The target is hemerythrin from Oscillospiraceae.

Target sequence: MTWRDSFALGIPQIDKQHRELCDQIDKLFEAGSRGKGADEVMNVLSFLESYTIRHFADEEQLQLQIKYPQYQQHKAKHAEFVAKIAKMKKEATEKGVNVALVISLNQMISNWLIEHIKSVDADYAKYYKP

Starting binder sequence: SLAEERRIFRRFIRFTAIIIHDSIRQTAMIIRAGLTPGALTKKQFKSHLKNRREAFKKQVRDNIRDYKEGIRRERERVARAAQ

Folding the sequences together gives this model.
Amino acid sequence: MTWRDSFALGIPQIDKQHRELCDQIDKLFEAGSRGKGADEVMNVLSFLESYTIRHFADEEQLQLQIKYPQYQQHKAKHAEFVAKIAKMKKEATEKGVNVALVISLNQMISNWLIEHIKSVDADYAKYYKP
Amino acid sequence: SLAEERRIFRRFIRFTAIIIHDSIRQTAMIIRAGLTPGALTKKQFKSHLKNRREAFKKQVRDNIRDYKEGIRRERERVARAAQ
């Protein structure tokens, strides 16, 4: 997913992290489109796993600070997504990286990021803006 | 207020464009893989296209719902503030 300035919420730390996630999704898309090696796909997956955990921790801290009403729901969705990344990384390690897996990863991550940015834009970004 | 309703409408247009653009990019990836010998079985190709269609339908439906709800809530807020 290519970053657009229209994705920006006005929360600098979160916007930077969303931009970095978009960049990694683009790397995954390019790897799948150009037939790049399994190592490059695994590197993107490892980055997404680690970065997503950190990104979610930062968002959850902000949600607690602003007393965001949907905190528990968002935290549960965060945990679910981290588990999905870990599961797909395990599949890639055990069964190898193929085009079908790359397509599934791209769809899952892009679909999740759209819903994630919409959720943040609608709810706790409203509470954060002065 | 009219200003807040305009913001909600611009948000709706923004996410509509995001959803369409991403759907085109993901579909192109699936089609390219489908045209690449040995990359996908026939069953995998059909399944990816179906999943892409269902995801697009859901994303559009949810975005329309979110827009309508946003407008409804803003009008209720304005009505309560006028009491």

All structures and binding effects described here are predicted by computation, and none has been measured experimentally.

The first design makes two swaps in the binder, I18→V and D66→E. In the first helix, I18 rests against the target's F7 and I114; in the second, D66 forms a salt bridge with the target's K118. Predicted affinity is essentially unchanged. Both replacements keep these contacts, although the longer glutamate also approaches the like charge of the target's E115. The starting sequence remains the working design.

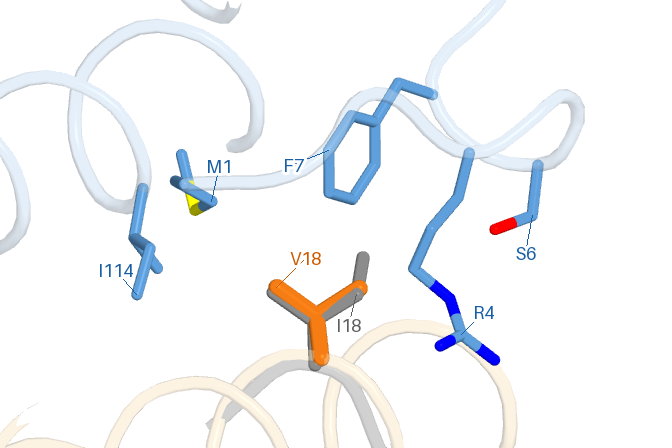
I18→V near the target's F7 and I114, with the old side chain gray, the new one orange and target residues blue. Dashes in these pictures mark polar contacts in a single prediction; a bond that most other predictions lack is treated as absent in the text.

The next design combines F15→D, H21→R and Q59→E. F15 lies against the target's I117, K118 and D121, H21 grazes its R4, and Q59, in the second helix, hydrogen-bonds to its N111. The design comes out far behind in the prediction. No reliable binding pose emerges, so the cause is unclear, though two added acids might be repelled by the target's nearby D121 and E115.

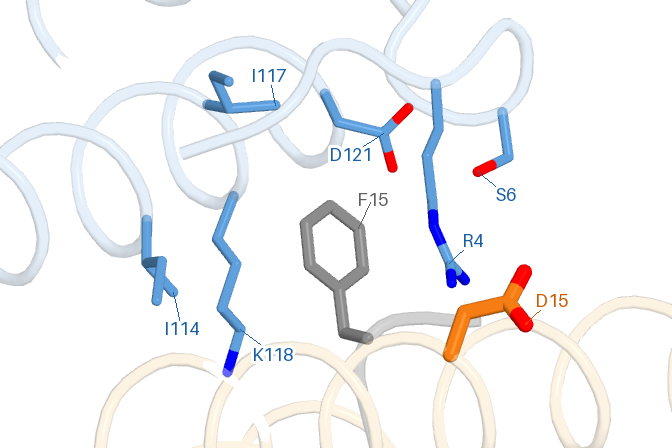
F15→D, overlaid on the earlier pose, near the target's I117, K118 and D121.

H21→R is then paired with H48→F. The second helix's H48 contacts the target's I103 and hydrogen-bonds to its Q107. Predicted affinity is higher, and both swaps enter the working design. R21 only brushes the target's first three residues, whereas F48 covers its A100, I103 and S104 and makes a backbone hydrogen bond with Q107. A nonpolar ring probably suits this largely hydrophobic patch better than histidine, although the two swaps are not separated.

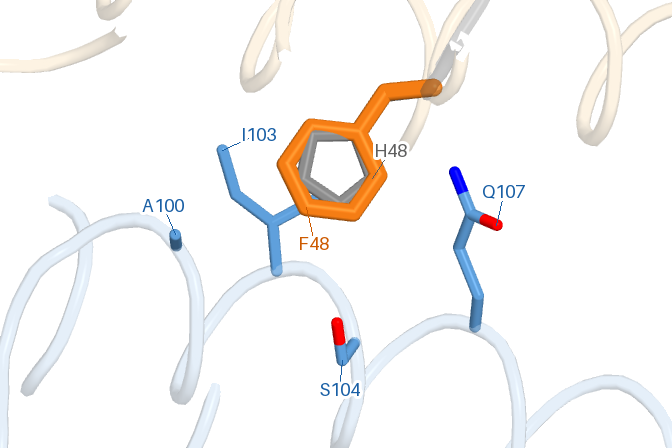
H48→F beside the target's A100, I103, S104 and Q107.

R21→V and R25→I replace two arginines in the first helix, one skimming the target's N-terminus and the other forming a salt bridge with its D26. This design ranks worse. Neither shorter side chain keeps a steady contact, and losing the charge pair is a plausible cost.

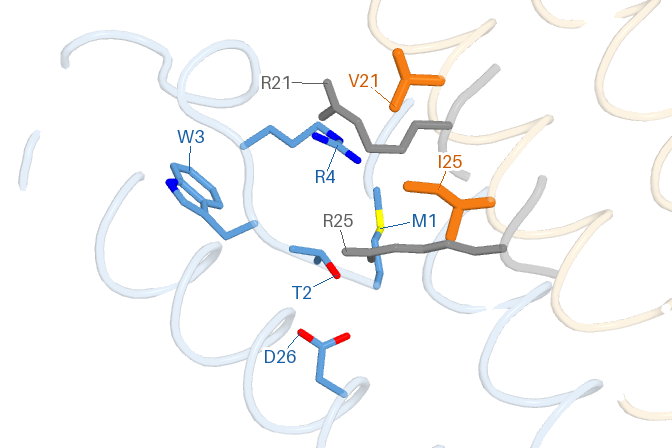
R25→I and R21→V near the target's M1 to R4 and D26.

Another design carries L40→W, in the loop between the helices, and F48→D. Both original residues touch the target's A100 and I103. Predicted affinity is much lower. W40 keeps the leucine's contacts and adds the target's V99, but D48 loses steady contact altogether. Putting a small, charged group where a ring covered nonpolar surface is the likelier cause.

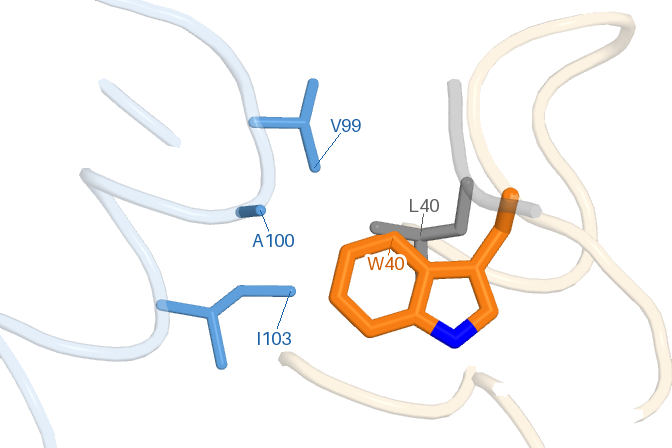
L40→W beside the target's V99, A100 and I103.

R21→Y and Q59→R alter the light contact with the target's N-terminus and the hydrogen bond to its N111, respectively. The result is a far poorer predicted binder. It has no dependable pose from which to read a reason.

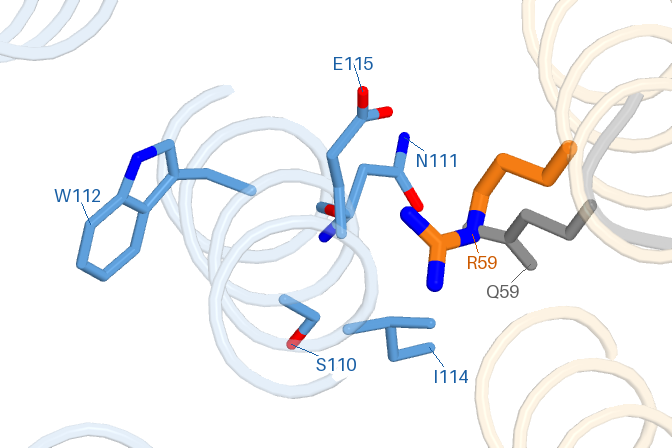
Q59→R, overlaid on the earlier pose, near the target's N111, I114 and E115.

F15→Q, L40→V and D66→V come together next. F15 now lies against the target's I117 and K118, L40 against its A100 and I103, and D66 pairs with its K118. The design ranks far worse and cannot be placed reliably on the target. Valine cannot make the salt bridge and offers the loop less reach, but no single swap can be blamed.

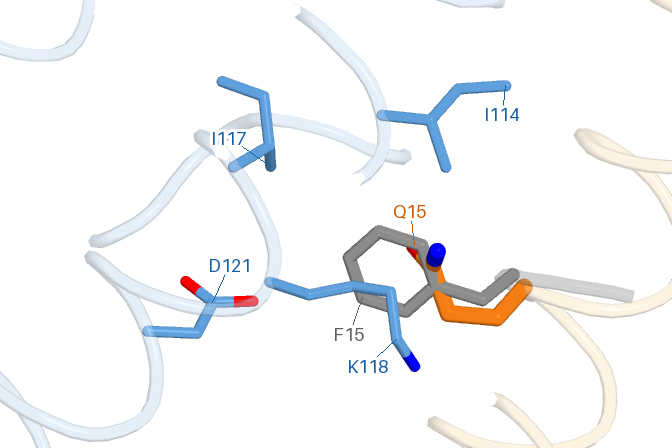
F15→Q, overlaid on the earlier pose, near the target's I114, I117, K118 and D121.

F48→Y adds a hydroxyl to the ring over the target's A100, I103 and S104, while Q59→D replaces the amide bonded to its N111. In the prediction, the pair falls far behind, again without a trustworthy pose. Glutamate, arginine and aspartate at position 59 have now each accompanied such a loss, suggesting that charge is unwelcome there, though none comes alone.

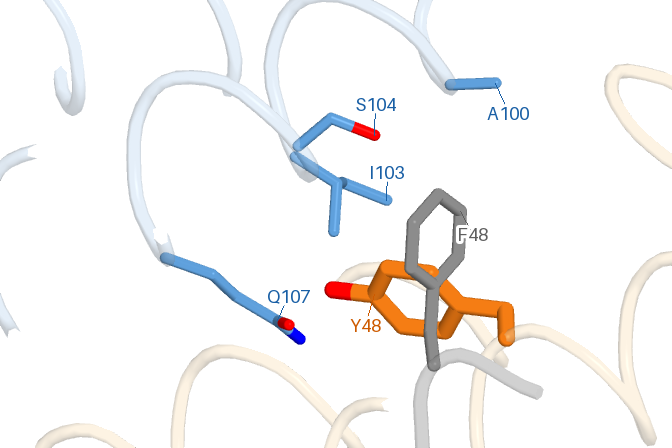
F48→Y, overlaid on the earlier pose, beside the target's A100, I103, S104 and Q107.

The following design changes the first helix with F15→Y and Q26→D. F15 touches the target's I117 and K118, and Q26 its Q107. This is a better predicted binder, and it becomes the working design. Y15 lies against the target's R4, as the binder's I18 now does, while the binder's D26 lightly touches the target's F29 and N106. These new partners suggest that the helix has shifted toward the target's N-terminal segment, so the gain may reflect a different seating more than any one contact.

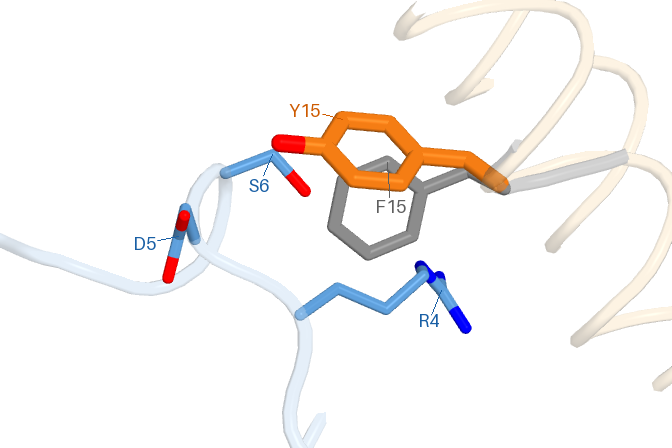
F15→Y near the target's R4, D5 and S6, with the old binder overlaid on the new pose.

F48→Y is tried with D66→N. In this pose F48 rests on the target's A100, I103, S104 and Q107, and D66 still pairs with its K118. Predicted affinity drops sharply. Y48 keeps the ring's contacts and adds a hydrogen bond to the backbone of the target's A100, but neutral N66 only grazes the target's S6 and K118. The lost salt bridge probably contributes, and the hydroxyl may carry its own cost.

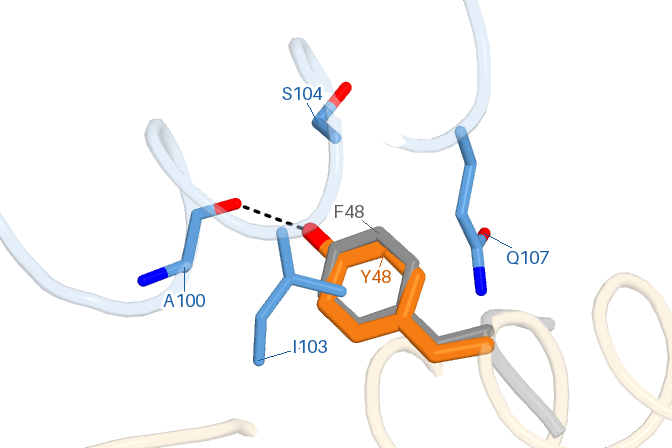
F48→Y beside the target's A100, I103, S104 and Q107.

The same F48→Y swap is next combined with R65→Q, which removes a second-helix positive charge close to the target's positive K118. The design ranks worse, although by less than the previous one. Q65 has no steady contact, and Y48 again bonds to the target's A100 backbone, while the binder's I18, I19 and D22 lose contacts with the target's R4 and T2. All three designs containing Y48 trail in the prediction, perhaps because the hydroxyl is costly to bury or disturbs the seating.

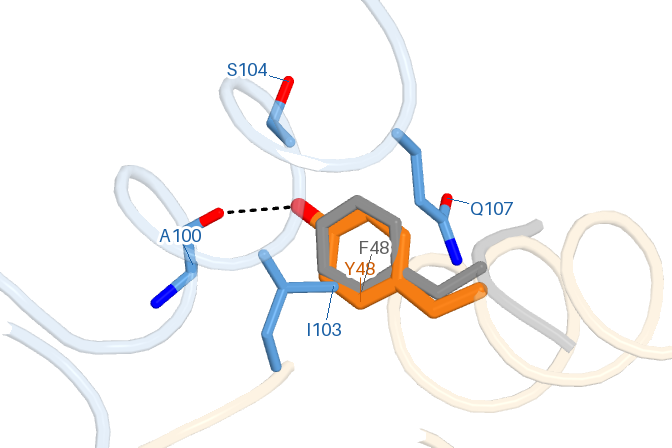
F48→Y with the target's A100, I103, S104 and Q107.

R25→Y, I30→F and F48→E form the next design. R25 pairs with the target's D26 and leans on its F29, while I30, also in the first helix, shares the target's I103 with F48. It comes out far behind in the prediction, with no credible pose. As with aspartate, an acid at position 48 probably suits the nonpolar patch poorly, and the salt bridge from position 25 is forfeited too.

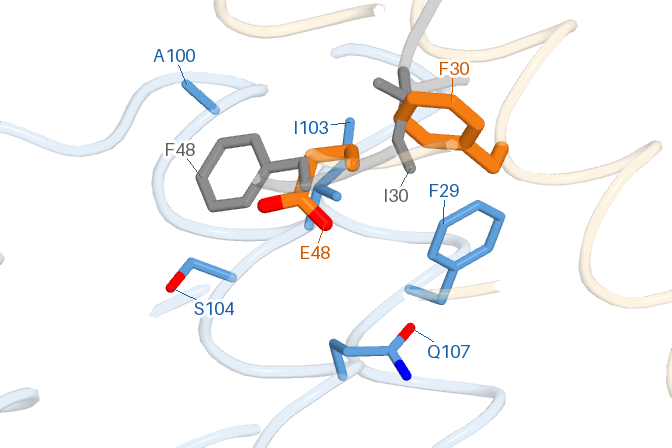
F48→E and I30→F near the target's F29, A100, I103 and Q107.

A39→T, F48→V and R52→M follow. The loop residue A39 skims the target's V99 and A100, F48 covers the patch around its I103, and the second helix's R52 just reaches its Q107. Predicted affinity is far lower, and the pose is uncertain. Valine may be too small to replace the ring despite being nonpolar, though the other swaps could contribute.

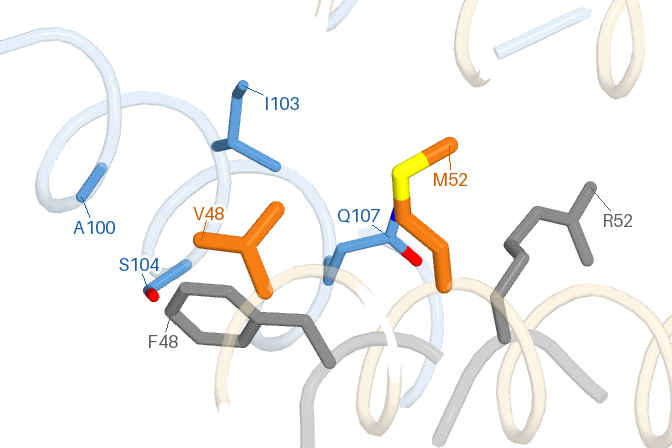
F48→V and R52→M near the target's A100, I103, S104 and Q107.

The next design carries Y15→D, M29→L and A55→S. Y15 rests on the target's R4, the first helix's M29 on its F29, S33, V102 and I103, and the second helix's A55 lightly on its N111. The combination comes out ahead in the prediction, and all three swaps join the working design. D15 stays against R4 and hydrogen-bonds to the target's D5 and S6 backbone and S6 side chain. L29 trades the target's V102 for V99, and S55 hydrogen-bonds to N111. The binder's R14 also gains a salt bridge with the target's D5, and the binder's D26 a hydrogen bond to its N106.

These added polar contacts plausibly help, but the credit cannot be divided. Aspartate at position 15 appeared earlier in a much poorer predicted binder, so its value seems to depend on the accompanying residues and the surface it faces.

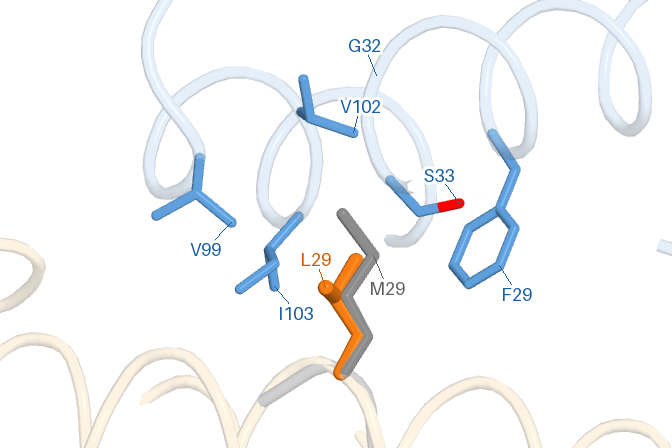
M29→L among the target's F29, S33, V99, V102 and I103.

R14→T and R21→S remove the side chains that form a salt bridge with the target's D5 and a hydrogen bond with its T2. The design ranks about level and is not adopted. Neither replacement holds a steady contact, so these two interactions apparently add little, perhaps because water competes for them.

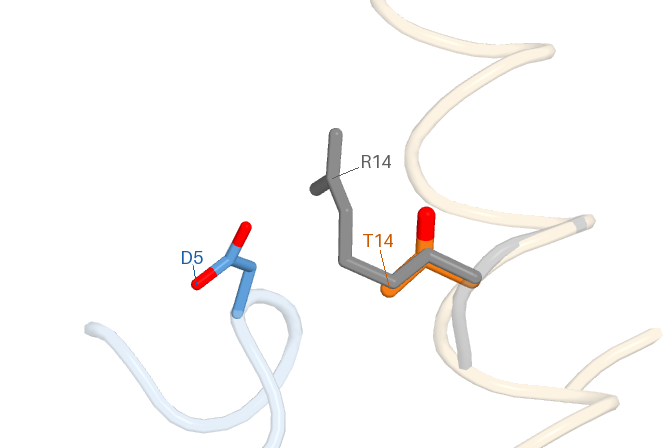
R14→T near the target's D5.

D15→Q and S55→A change the residues hydrogen-bonded to the target's D5 and S6 and to its N111. Predicted affinity holds about steady, and the working design stays. Q15 reproduces the aspartate's contacts, suggesting that hydrogen bonding matters more here than charge. A55 loses its bond, which seems dispensable, although a new one from the binder's N51 to the target's Q107 may compensate.

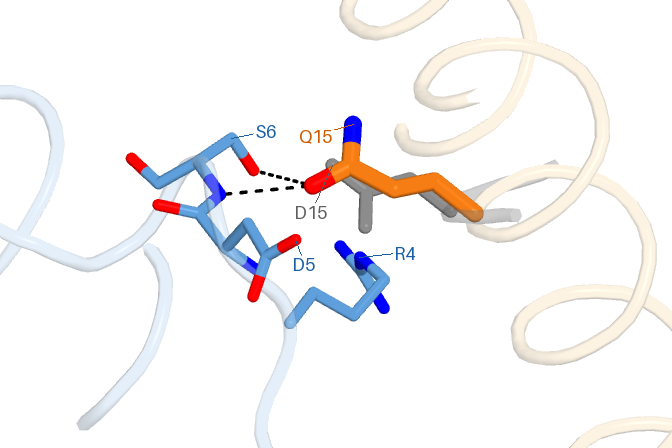
D15→Q beside the target's R4, D5 and S6.

A33→W and Q59→F introduce two aromatic rings. A33, late in the first helix, touches the target's V99, while Q59 now hydrogen-bonds to its R4 and rests on its I114. The design is a poorer predicted binder. W33 still contacts only V99, and F59 keeps I114 but loses the hydrogen bond. The binder's L29 also loses contact with the target's V99 and I103, and its D26 with N106, suggesting that the added bulk pushes the first helix away.

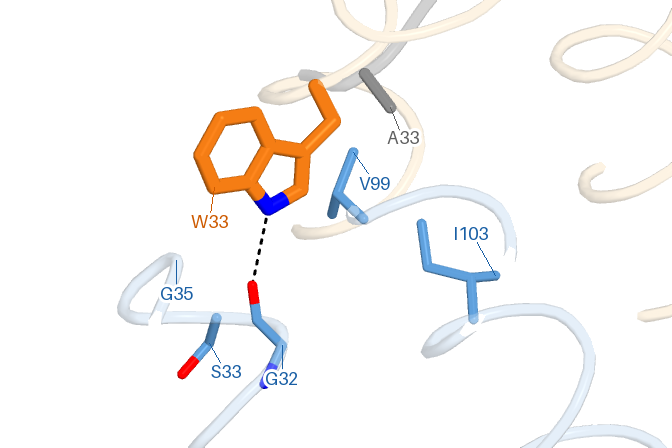
A33→W near the target's G32, S33, V99 and I103.

The best design overall is therefore the one that introduced Y15→D, M29→L and A55→S. It differs from the start by F15→D, H21→R, Q26→D, M29→L, H48→F and A55→S, and is a far better predicted binder with a confidently modelled interface.

Final binder sequence: SLAEERRIFRRFIRDTAIIIRDSIRDTALIIRAGLTPGALTKKQFKSFLKNRRESFKKQVRDNIRDYKEGIRRERERVARAAQ

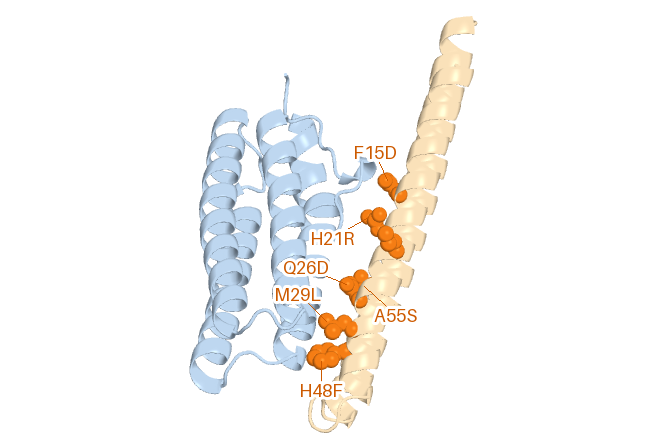
The final complex, with the target pale blue, the binder pale orange and side chains that differ from the start as orange spheres.

Against this target, the predictions favor nonpolar cover of its F29, V99, A100 and I103, supplied by the binder's L29, I30, A33, L40 and F48. Phenylalanine is preferred at position 48, where every design with an acid, valine or tyrosine falls behind, always alongside other swaps. At the target's N-terminal segment, they favor a hydrogen-bonding aspartate or glutamine at binder position 15, with I18 and I19 against the target's R4 and D22 bonded to its T2.

They also favor keeping glutamine at binder position 59, the binder's D26 near the target's N106, arginine at 25 opposite the target's D26, and an acid at 66 opposite its K118. Positions 14, 21 and 55 appear more tolerant. The changes to avoid are those that break these two salt bridges, put a charge at 48 or 59, or add large rings at 33 and 59 together.